# Designing a minibinder against an enoyl-ACP reductase

The site on this enoyl-(acyl carrier protein) reductase from Pedobacter nyackensis posed a mixed chemical problem. An exposed β-strand offered backbone hydrogen bonds, while the helices beside it presented largely hydrophobic surfaces, with charged residues at the rim.

Target sequence: MGLTKTLARTGAPFGIRVNCIAPGIIETDLLNKTHGIDGVAKIAEGVPLGIGQPRDIGLAVAFLAGEGGNYITGATIDINGGLYFR

Starting binder, 93 residues: MTIRELIRLLAREYARHDSRSPRARELLRAIRRELRRLFGSERARRAAGPPVFRARRRRDGRSVDFSLVFPAREGGRLKWVVITFREPAARLR

Here is the predicted structure of the unmutated complex.
């Protein structure tokens, strides 16, 4: 049983919702240092929406915490710019 | 002390001080311990960096949305576990 689903089940009676974000490739200082400008551009070519930003993840968290997430628990949300599809 | 009481204390601390205050950090640690007790799984806490806690008052002023985000490894991959709850604003005074 997945970690997120187990926690969601346990938390629900207490009004606690639990979800998981599975990020794709996110532009961070580490990514830029590891690959440089040209390397990051090459990586971005493989991602339909390009390299993600930390803000993209932050907005998803805000959505889950707010009204839009009221009935969402136990979900894993892929935030990956089309890097892969389930 | 229940997880809801700890959250109310943390929300009060945010309202008066920086979320990085020593008291806020102590409350976050207590919340982590209570979550571990309630959920019974150390895997939820395995690759835990510092938890990120956010509180956002709704525009209508009636409730506050909370999020607590933990990094966790599952199947060798780093994922972000997002724990969310809402409290009526009246209970935070």
């Amino acid at each position: 049983m997945g970690l997120t689903k187990t926690l969601a089940r346990t938390g629900a009676p207490f009004g606690i919702r639990v979800n998981c974000i599975a990020p794709g490739i996110i532009e961070t200082d580490l990514l830029n240092k590891t690959h440089g400008i040209d390397g990051v551009a090459k990586i971005a070519e493989g991602v339909p929406l390009g390299i993600g930003q930390p803000r993209d993840i932050g907005l998803a968290v805000a959505f889950l915490a707010g009204e839009g997430g009221n009935y969402i628990t136990g979900a894993t949300i892929d935030i990956n710019g089309g890097l892969y599809f389930r | 002390m229940t997880i809801r009481e700890l959250i109310r204390l943390l929300a009060r601390e945010y309202a008066r001080h920086d979320s990085r205050s020593p008291r806020a950090r102590e409350l976050l640690r207590a919340i982590r311990r209570e979550l571990r007790r309630l959920f019974g799984s150390e895997r939820a806490r395995r690759a835990a960096g510092p938890p990120v806690f956010r509180a956002r008052r709704r525009r209508d002023g009636r409730s506050v949305d909370f999020s607590l985000v933990f990094p966790a490894r599952e199947g060798g991959r780093l994922k972000w576990v997002v724990i969310t709850f809402r409290e009526p604003a009246a209970r935070l005074r």

The binder's third strand paired with target R17, N19 and I21. All structures were computer models, and effects on binding were predicted by evaluating their interfaces rather than measured. Each trial mutated the best binder so far, the incumbent. Below, mutated positions are the binder's and the residues they contact are the target's.

## Trial 1: V81A, I83T, T84Y

In the pairing strand, V81 grazed target L3, L7, V18 and N19, I83 packed on V18, and T84 hydrogen-bonded to R17 and touched A65. The mutations were predicted to weaken binding greatly. No reliable pose emerged, perhaps because the strand lost both hydrophobic bulk and threonine's hydroxyl.

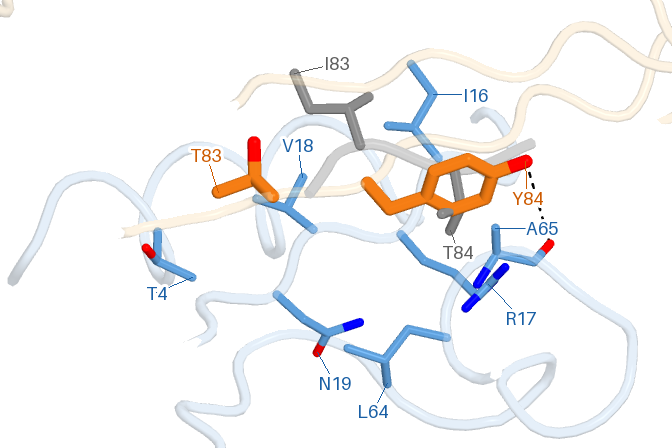
T84Y and I83T near target R17 and V18, with old side chains gray, new ones orange and target residues blue. The close-ups each come from a single predicted structure, whose polar contacts are dashed; the discussion ignores those that don't recur across predictions.

## Trial 2: I3F, T84F, R86F

Binder I3, in the first helix, brushed target I16, while T84 and R86 hydrogen-bonded to R17 and N70. Substituting phenylalanines was predicted to be very harmful. The complex could not be modelled with confidence; phenylalanine cannot make those side-chain hydrogen bonds, which may have contributed.

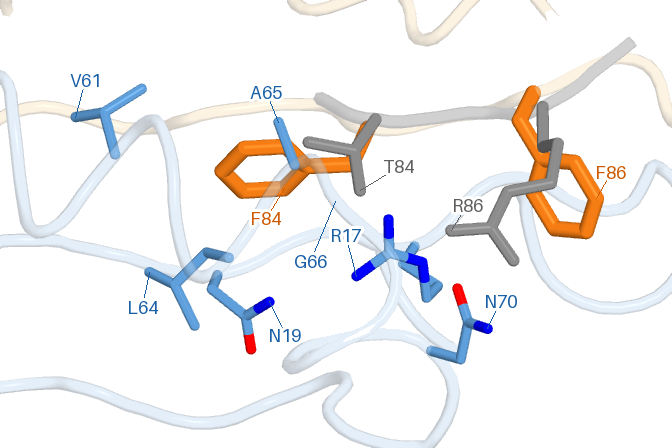
T84F and R86F with target R17, A65 and N70.

## Trial 3: A72T, V82A, I83D

A72, in the second strand, barely reached target L3; V82 lay against I21, V61 and L64, and I83 against V18. Predicted binding weakened sharply, with no dependable pose. Shrinking valine and putting a charge against a hydrophobic neighbor probably undermined the central packing.

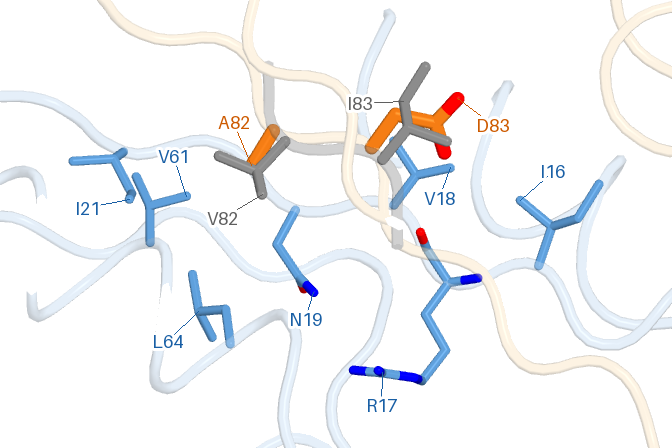
V82A and I83D with target V18, I21, V61 and L64.

## Trial 4: F39A, S67A, F85W

F39, in the second helix, rested on target L7 and T10, S67 skimmed V61 and A65, and F85 packed on I16. This set was predicted to strengthen binding and became the incumbent. A39 now touched target L3 and binder L35 reached L7, while A67 and W85 kept their predecessors' partners. Removing the ring may have let the helix settle differently, though no mutation was tested alone.

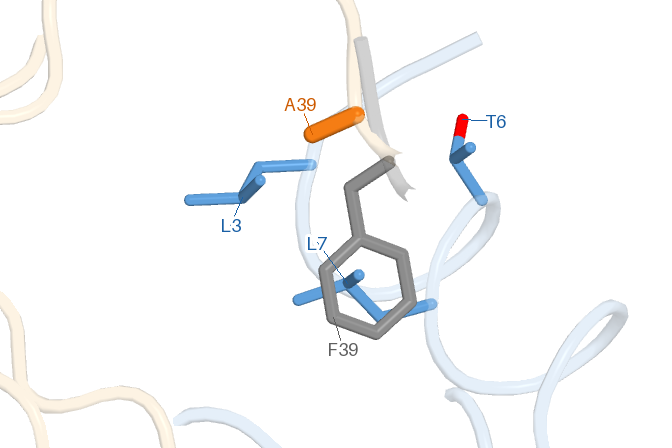
F39A beside target L3, T6 and L7.

## Trial 5: E74K, W80F, R86W

E74 grazed target L3, W80 paired with I21 through its backbone, and binder R86 bonded to N70 near the like-charged R17. The combination was predicted to be helpful and was carried forward. F80 kept the pairing and added packing on I21, P23 and I57; binder L78 reached P23, and R54 bonded to the G58 backbone. K74 and W86 had no persistent partners. A better-fitting ring at 80 and relief of charge repulsion were both plausible explanations.

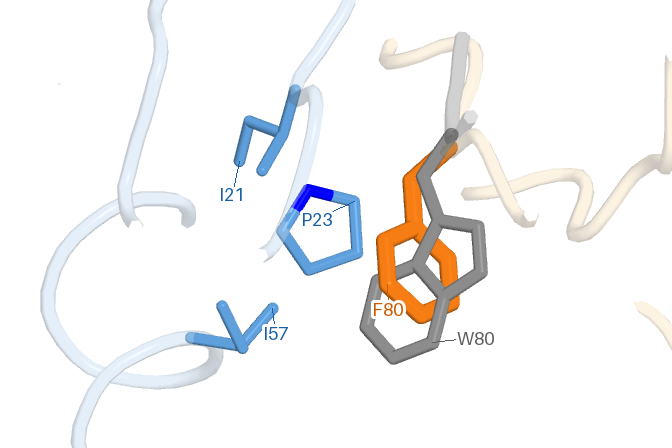
W80F with target I21, P23 and I57.

## Trial 6: F66Y, K79R, F80P

F66 lightly touched target A65, K79 lay on C20 and A22, and F80 covered I21, P23 and I57. Binding was predicted to weaken, so the incumbent stayed. Y66 and R79 retained their partners, but P80 lost I57 and binder V82 lost L64. Proline was probably too short to replace the ring.

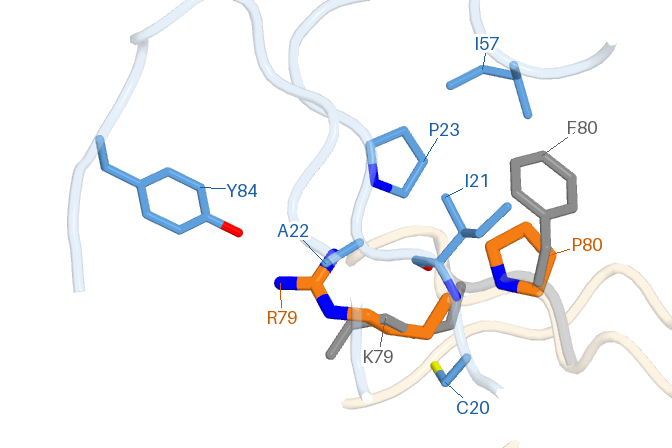
F80P and K79R with target C20, I21, P23 and I57.

## Trial 7: L35Y, K79N, T84F

Helical L35 packed on target L7, K79 on C20 and A22, and T84 bonded to R17. These mutations were predicted to do severe harm. F84 kept the backbone pairing and spread onto V61 and L64, but lost the side-chain bond, while binder V69 and L78 lost their packing. The added bulk may have disturbed the fit along the sheet.

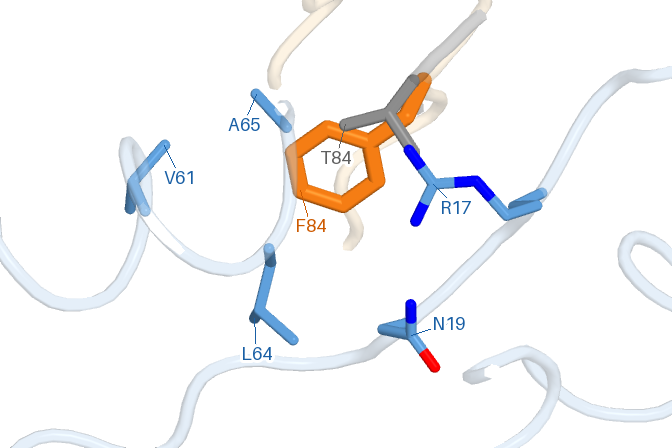
T84F with target R17, V61, L64 and A65.

## Trial 8: A39M, A67E

The alanines only skimmed the target, A39 at L3 and A67 at V61 and A65. Enlarging them was predicted to be harmful. Binder M39 packed on L3 and binder E67 on V61, yet L78 left target P23. A carboxylate against valine was a likely liability.

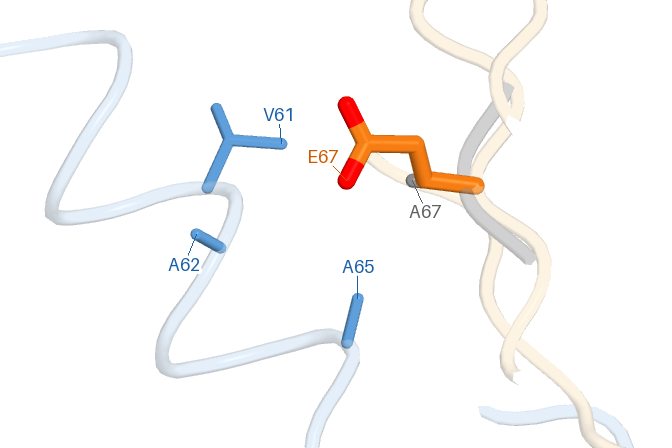
A67E beside target V61, A62 and A65.

## Trial 9: L78M, T84I

L78 sat on target P23, and T84 bonded to R17. The pair was predicted to weaken binding. M78 kept its partner and I84 gained L64, but the hydroxyl bond disappeared, as did binder R58's salt bridge to target E67. Extra hydrophobic contact apparently did not repay these polar losses.

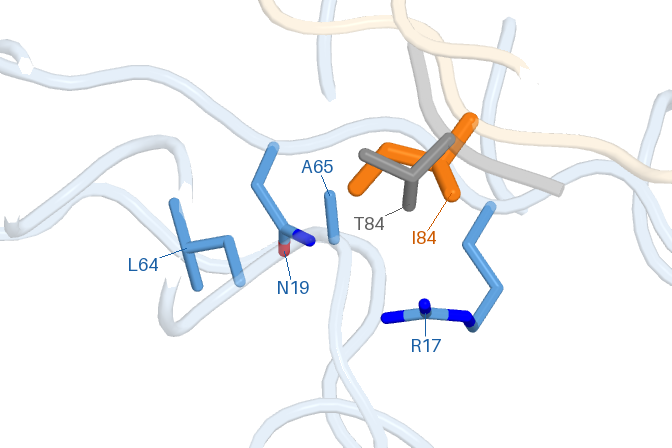
T84I with target R17, L64 and A65.

## Trial 10: L35N, R56L, V82I

L35 touched target L7, R56 in the first strand had no regular partner, and V82 nestled among I21, V61 and L64. A large loss of binding was predicted. With no credible pose, the cause remained uncertain: asparagine suits a hydrophobic contact poorly, and isoleucine may have crowded valine's place.

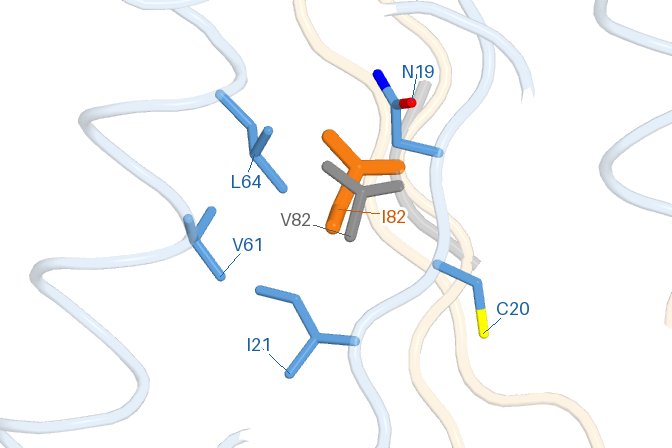
V82I among target I21, V61 and L64.

## Trial 11: A39D, P50G, F80P

A39 grazed target L3, P50 lay in a loop without steady contacts, and F80 packed on I21, P23 and I57. The set was predicted to be very harmful and yielded no trustworthy pose. Charge beside leucine, a looser loop and the missing ring could each have contributed.

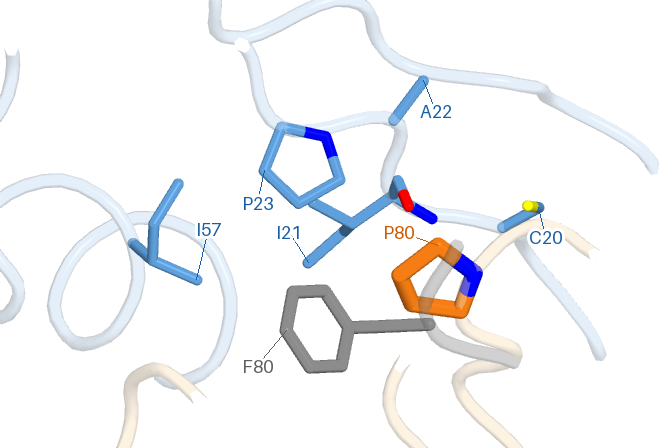
F80P with target I21, P23 and I57.

## Trial 12: I7V, R54E

Binder I7 brushed target I16, and R54, in the first strand, bonded to the G58 backbone. The mutations were predicted to be harmless but no better, and were not kept. V7 packed on I16, while E54 had no lasting contact. Either arginine's bond mattered little or the new packing offset its loss.

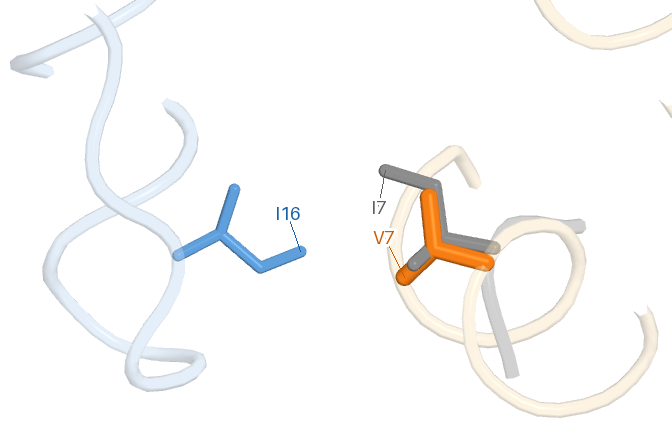
I7V beside target I16.

## Trial 13: E42H, R54M

Loop residue E42 had no steady partner, and R54 bonded to target G58. This pair was predicted to strengthen binding greatly and became the incumbent. M54 packed on V61; elsewhere binder T2 and I3 reached F14, and A39 reached L7. Methionine's flexible, nonpolar chain probably suited the helix face, although H42, still without a partner, might have acted indirectly.

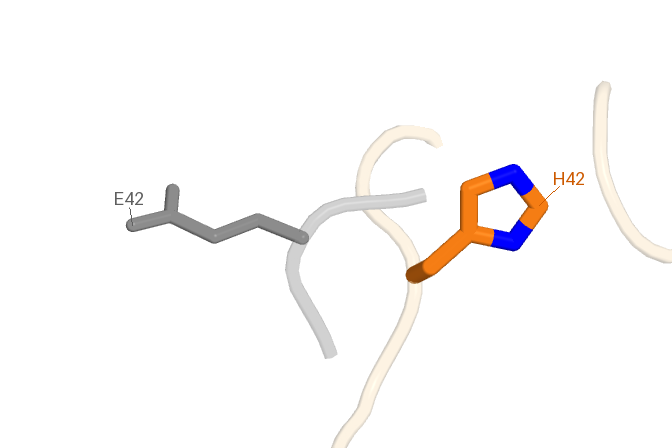
E42H, with no target residue close enough to be drawn.

## Trial 14: R36I, I83L

Helical R36 made no sustained contact, whereas I83 packed on target I16 and V18. Weaker binding was predicted. L83 kept both partners and I36 found none, but binder T2 lost F14 and A39 lost L7. Leucine's lower strand preference might have mattered; the local contacts gave no clear explanation.

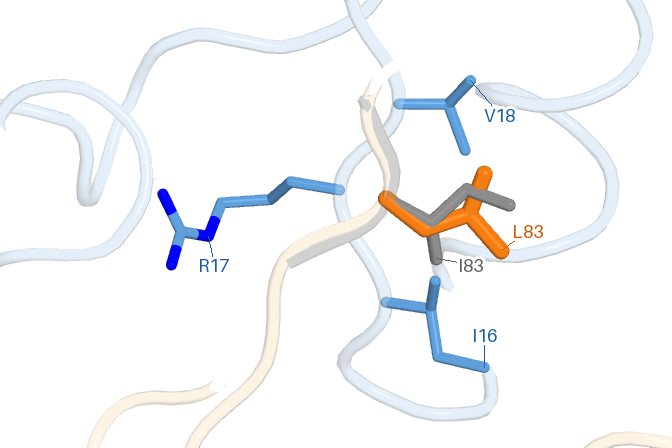
I83L with target I16, R17 and V18.

## Trial 15: I3L, G49S, G75R

Binder I3 packed on target F14, while both glycines sat in loops without stable contacts. The changes were predicted to be harmful. None of the new side chains held a partner, and binder T2 also left F14. That contact may have depended on isoleucine's shape, or the loops on glycine's flexibility.

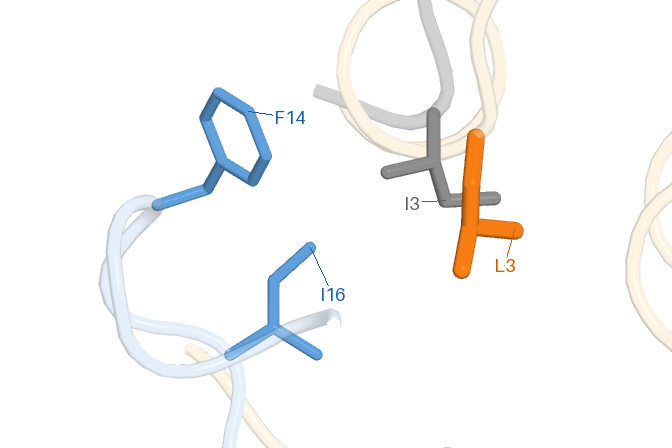
I3L near target F14 and I16.

## Trial 16: R4V, D65K, R77L

R4 lay on target F14, D65 touched A65 and G66, and R77 hydrogen-bonded to Y84. Together the mutations were predicted to weaken binding. V4 added I16 and K65 bonded to N70, but L77 lost its partner and binder T2 and I3 left F14. The losses seemingly outweighed the gains.

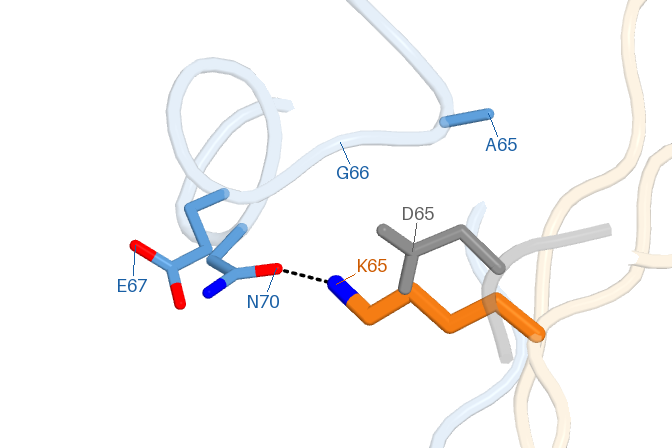
D65K with target A65, G66, E67 and N70.

## Trial 17: R45W, R58H, T84Y

In the loops, R45 packed on target L3 and R58 formed a salt bridge with E67; T84 bonded to R17. The prediction was again for weaker binding. W45 retained L3 and binder Y84 gained L64, but the salt bridge and threonine's side-chain bond were gone, probably at a cost.

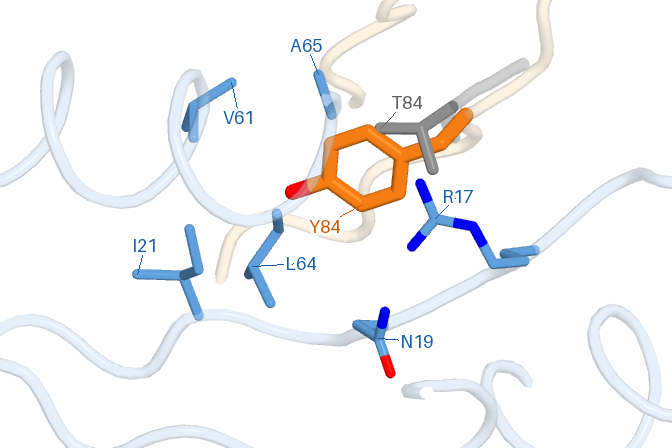
T84Y with target R17, L64 and A65.

## Trial 18: L35T, F66N, L78F

L35 and F66 grazed target L7 and A65, respectively, and L78 packed on P23. The set was predicted to weaken binding drastically. T35 lost contact, N66 still grazed A65, F78 barely met P23, and the pose shifted, taking binder residues 2–4 off F14. The polar substitutions may have loosened the binder's own fold.

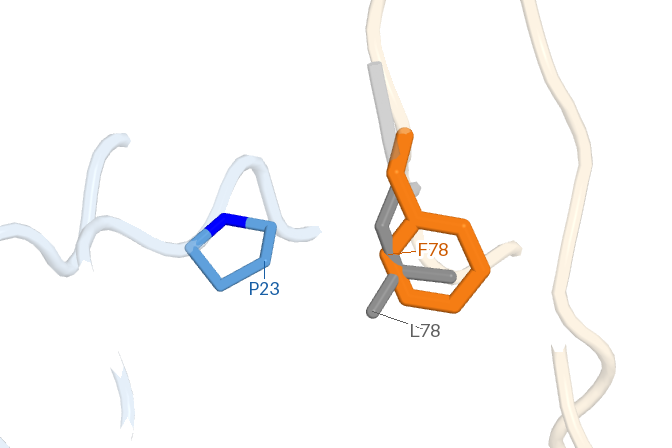
L78F beside target P23.

## What this target wants from a binder

The best design came from trial 13, carrying F39A, E42H, R54M, S67A, E74K, W80F, F85W and R86W. Its interface was modelled confidently, and it was predicted to bind far more strongly than the starting binder.

Final sequence: MTIRELIRLLAREYARHDSRSPRARELLRAIRRELRRLAGSHRARRAAGPPVFMARRRRDGRSVDFALVFPARKGGRLKFVVITWWEPAARLR

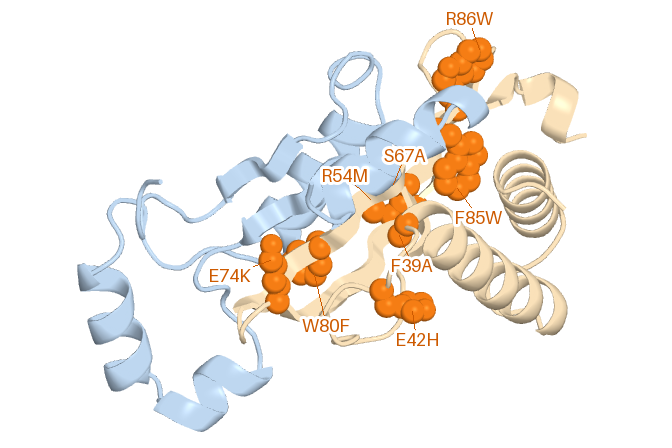
The final complex, with the target pale blue, the binder pale orange and mutated side chains as orange spheres.

The predictions favored a strand pairing through binder positions 80, 82 and 84 with target I21, N19 and R17. They preferred phenylalanine at 80, compact valine at 82, isoleucine at 83 and threonine, with its hydroxyl, at 84. Around that strand they favored methionine at 54 against target V61, leucine at 78 against P23, isoleucine at 3 against F14, alanines at 39 and 67, and arginine at 58 for target E67.

Because mutations always came in groups, these preferences remained inferences. The predictions argued against bulky hydrophobic residues at 84, proline at 80, replacing leucine at 35, and carboxylates facing hydrophobic surfaces.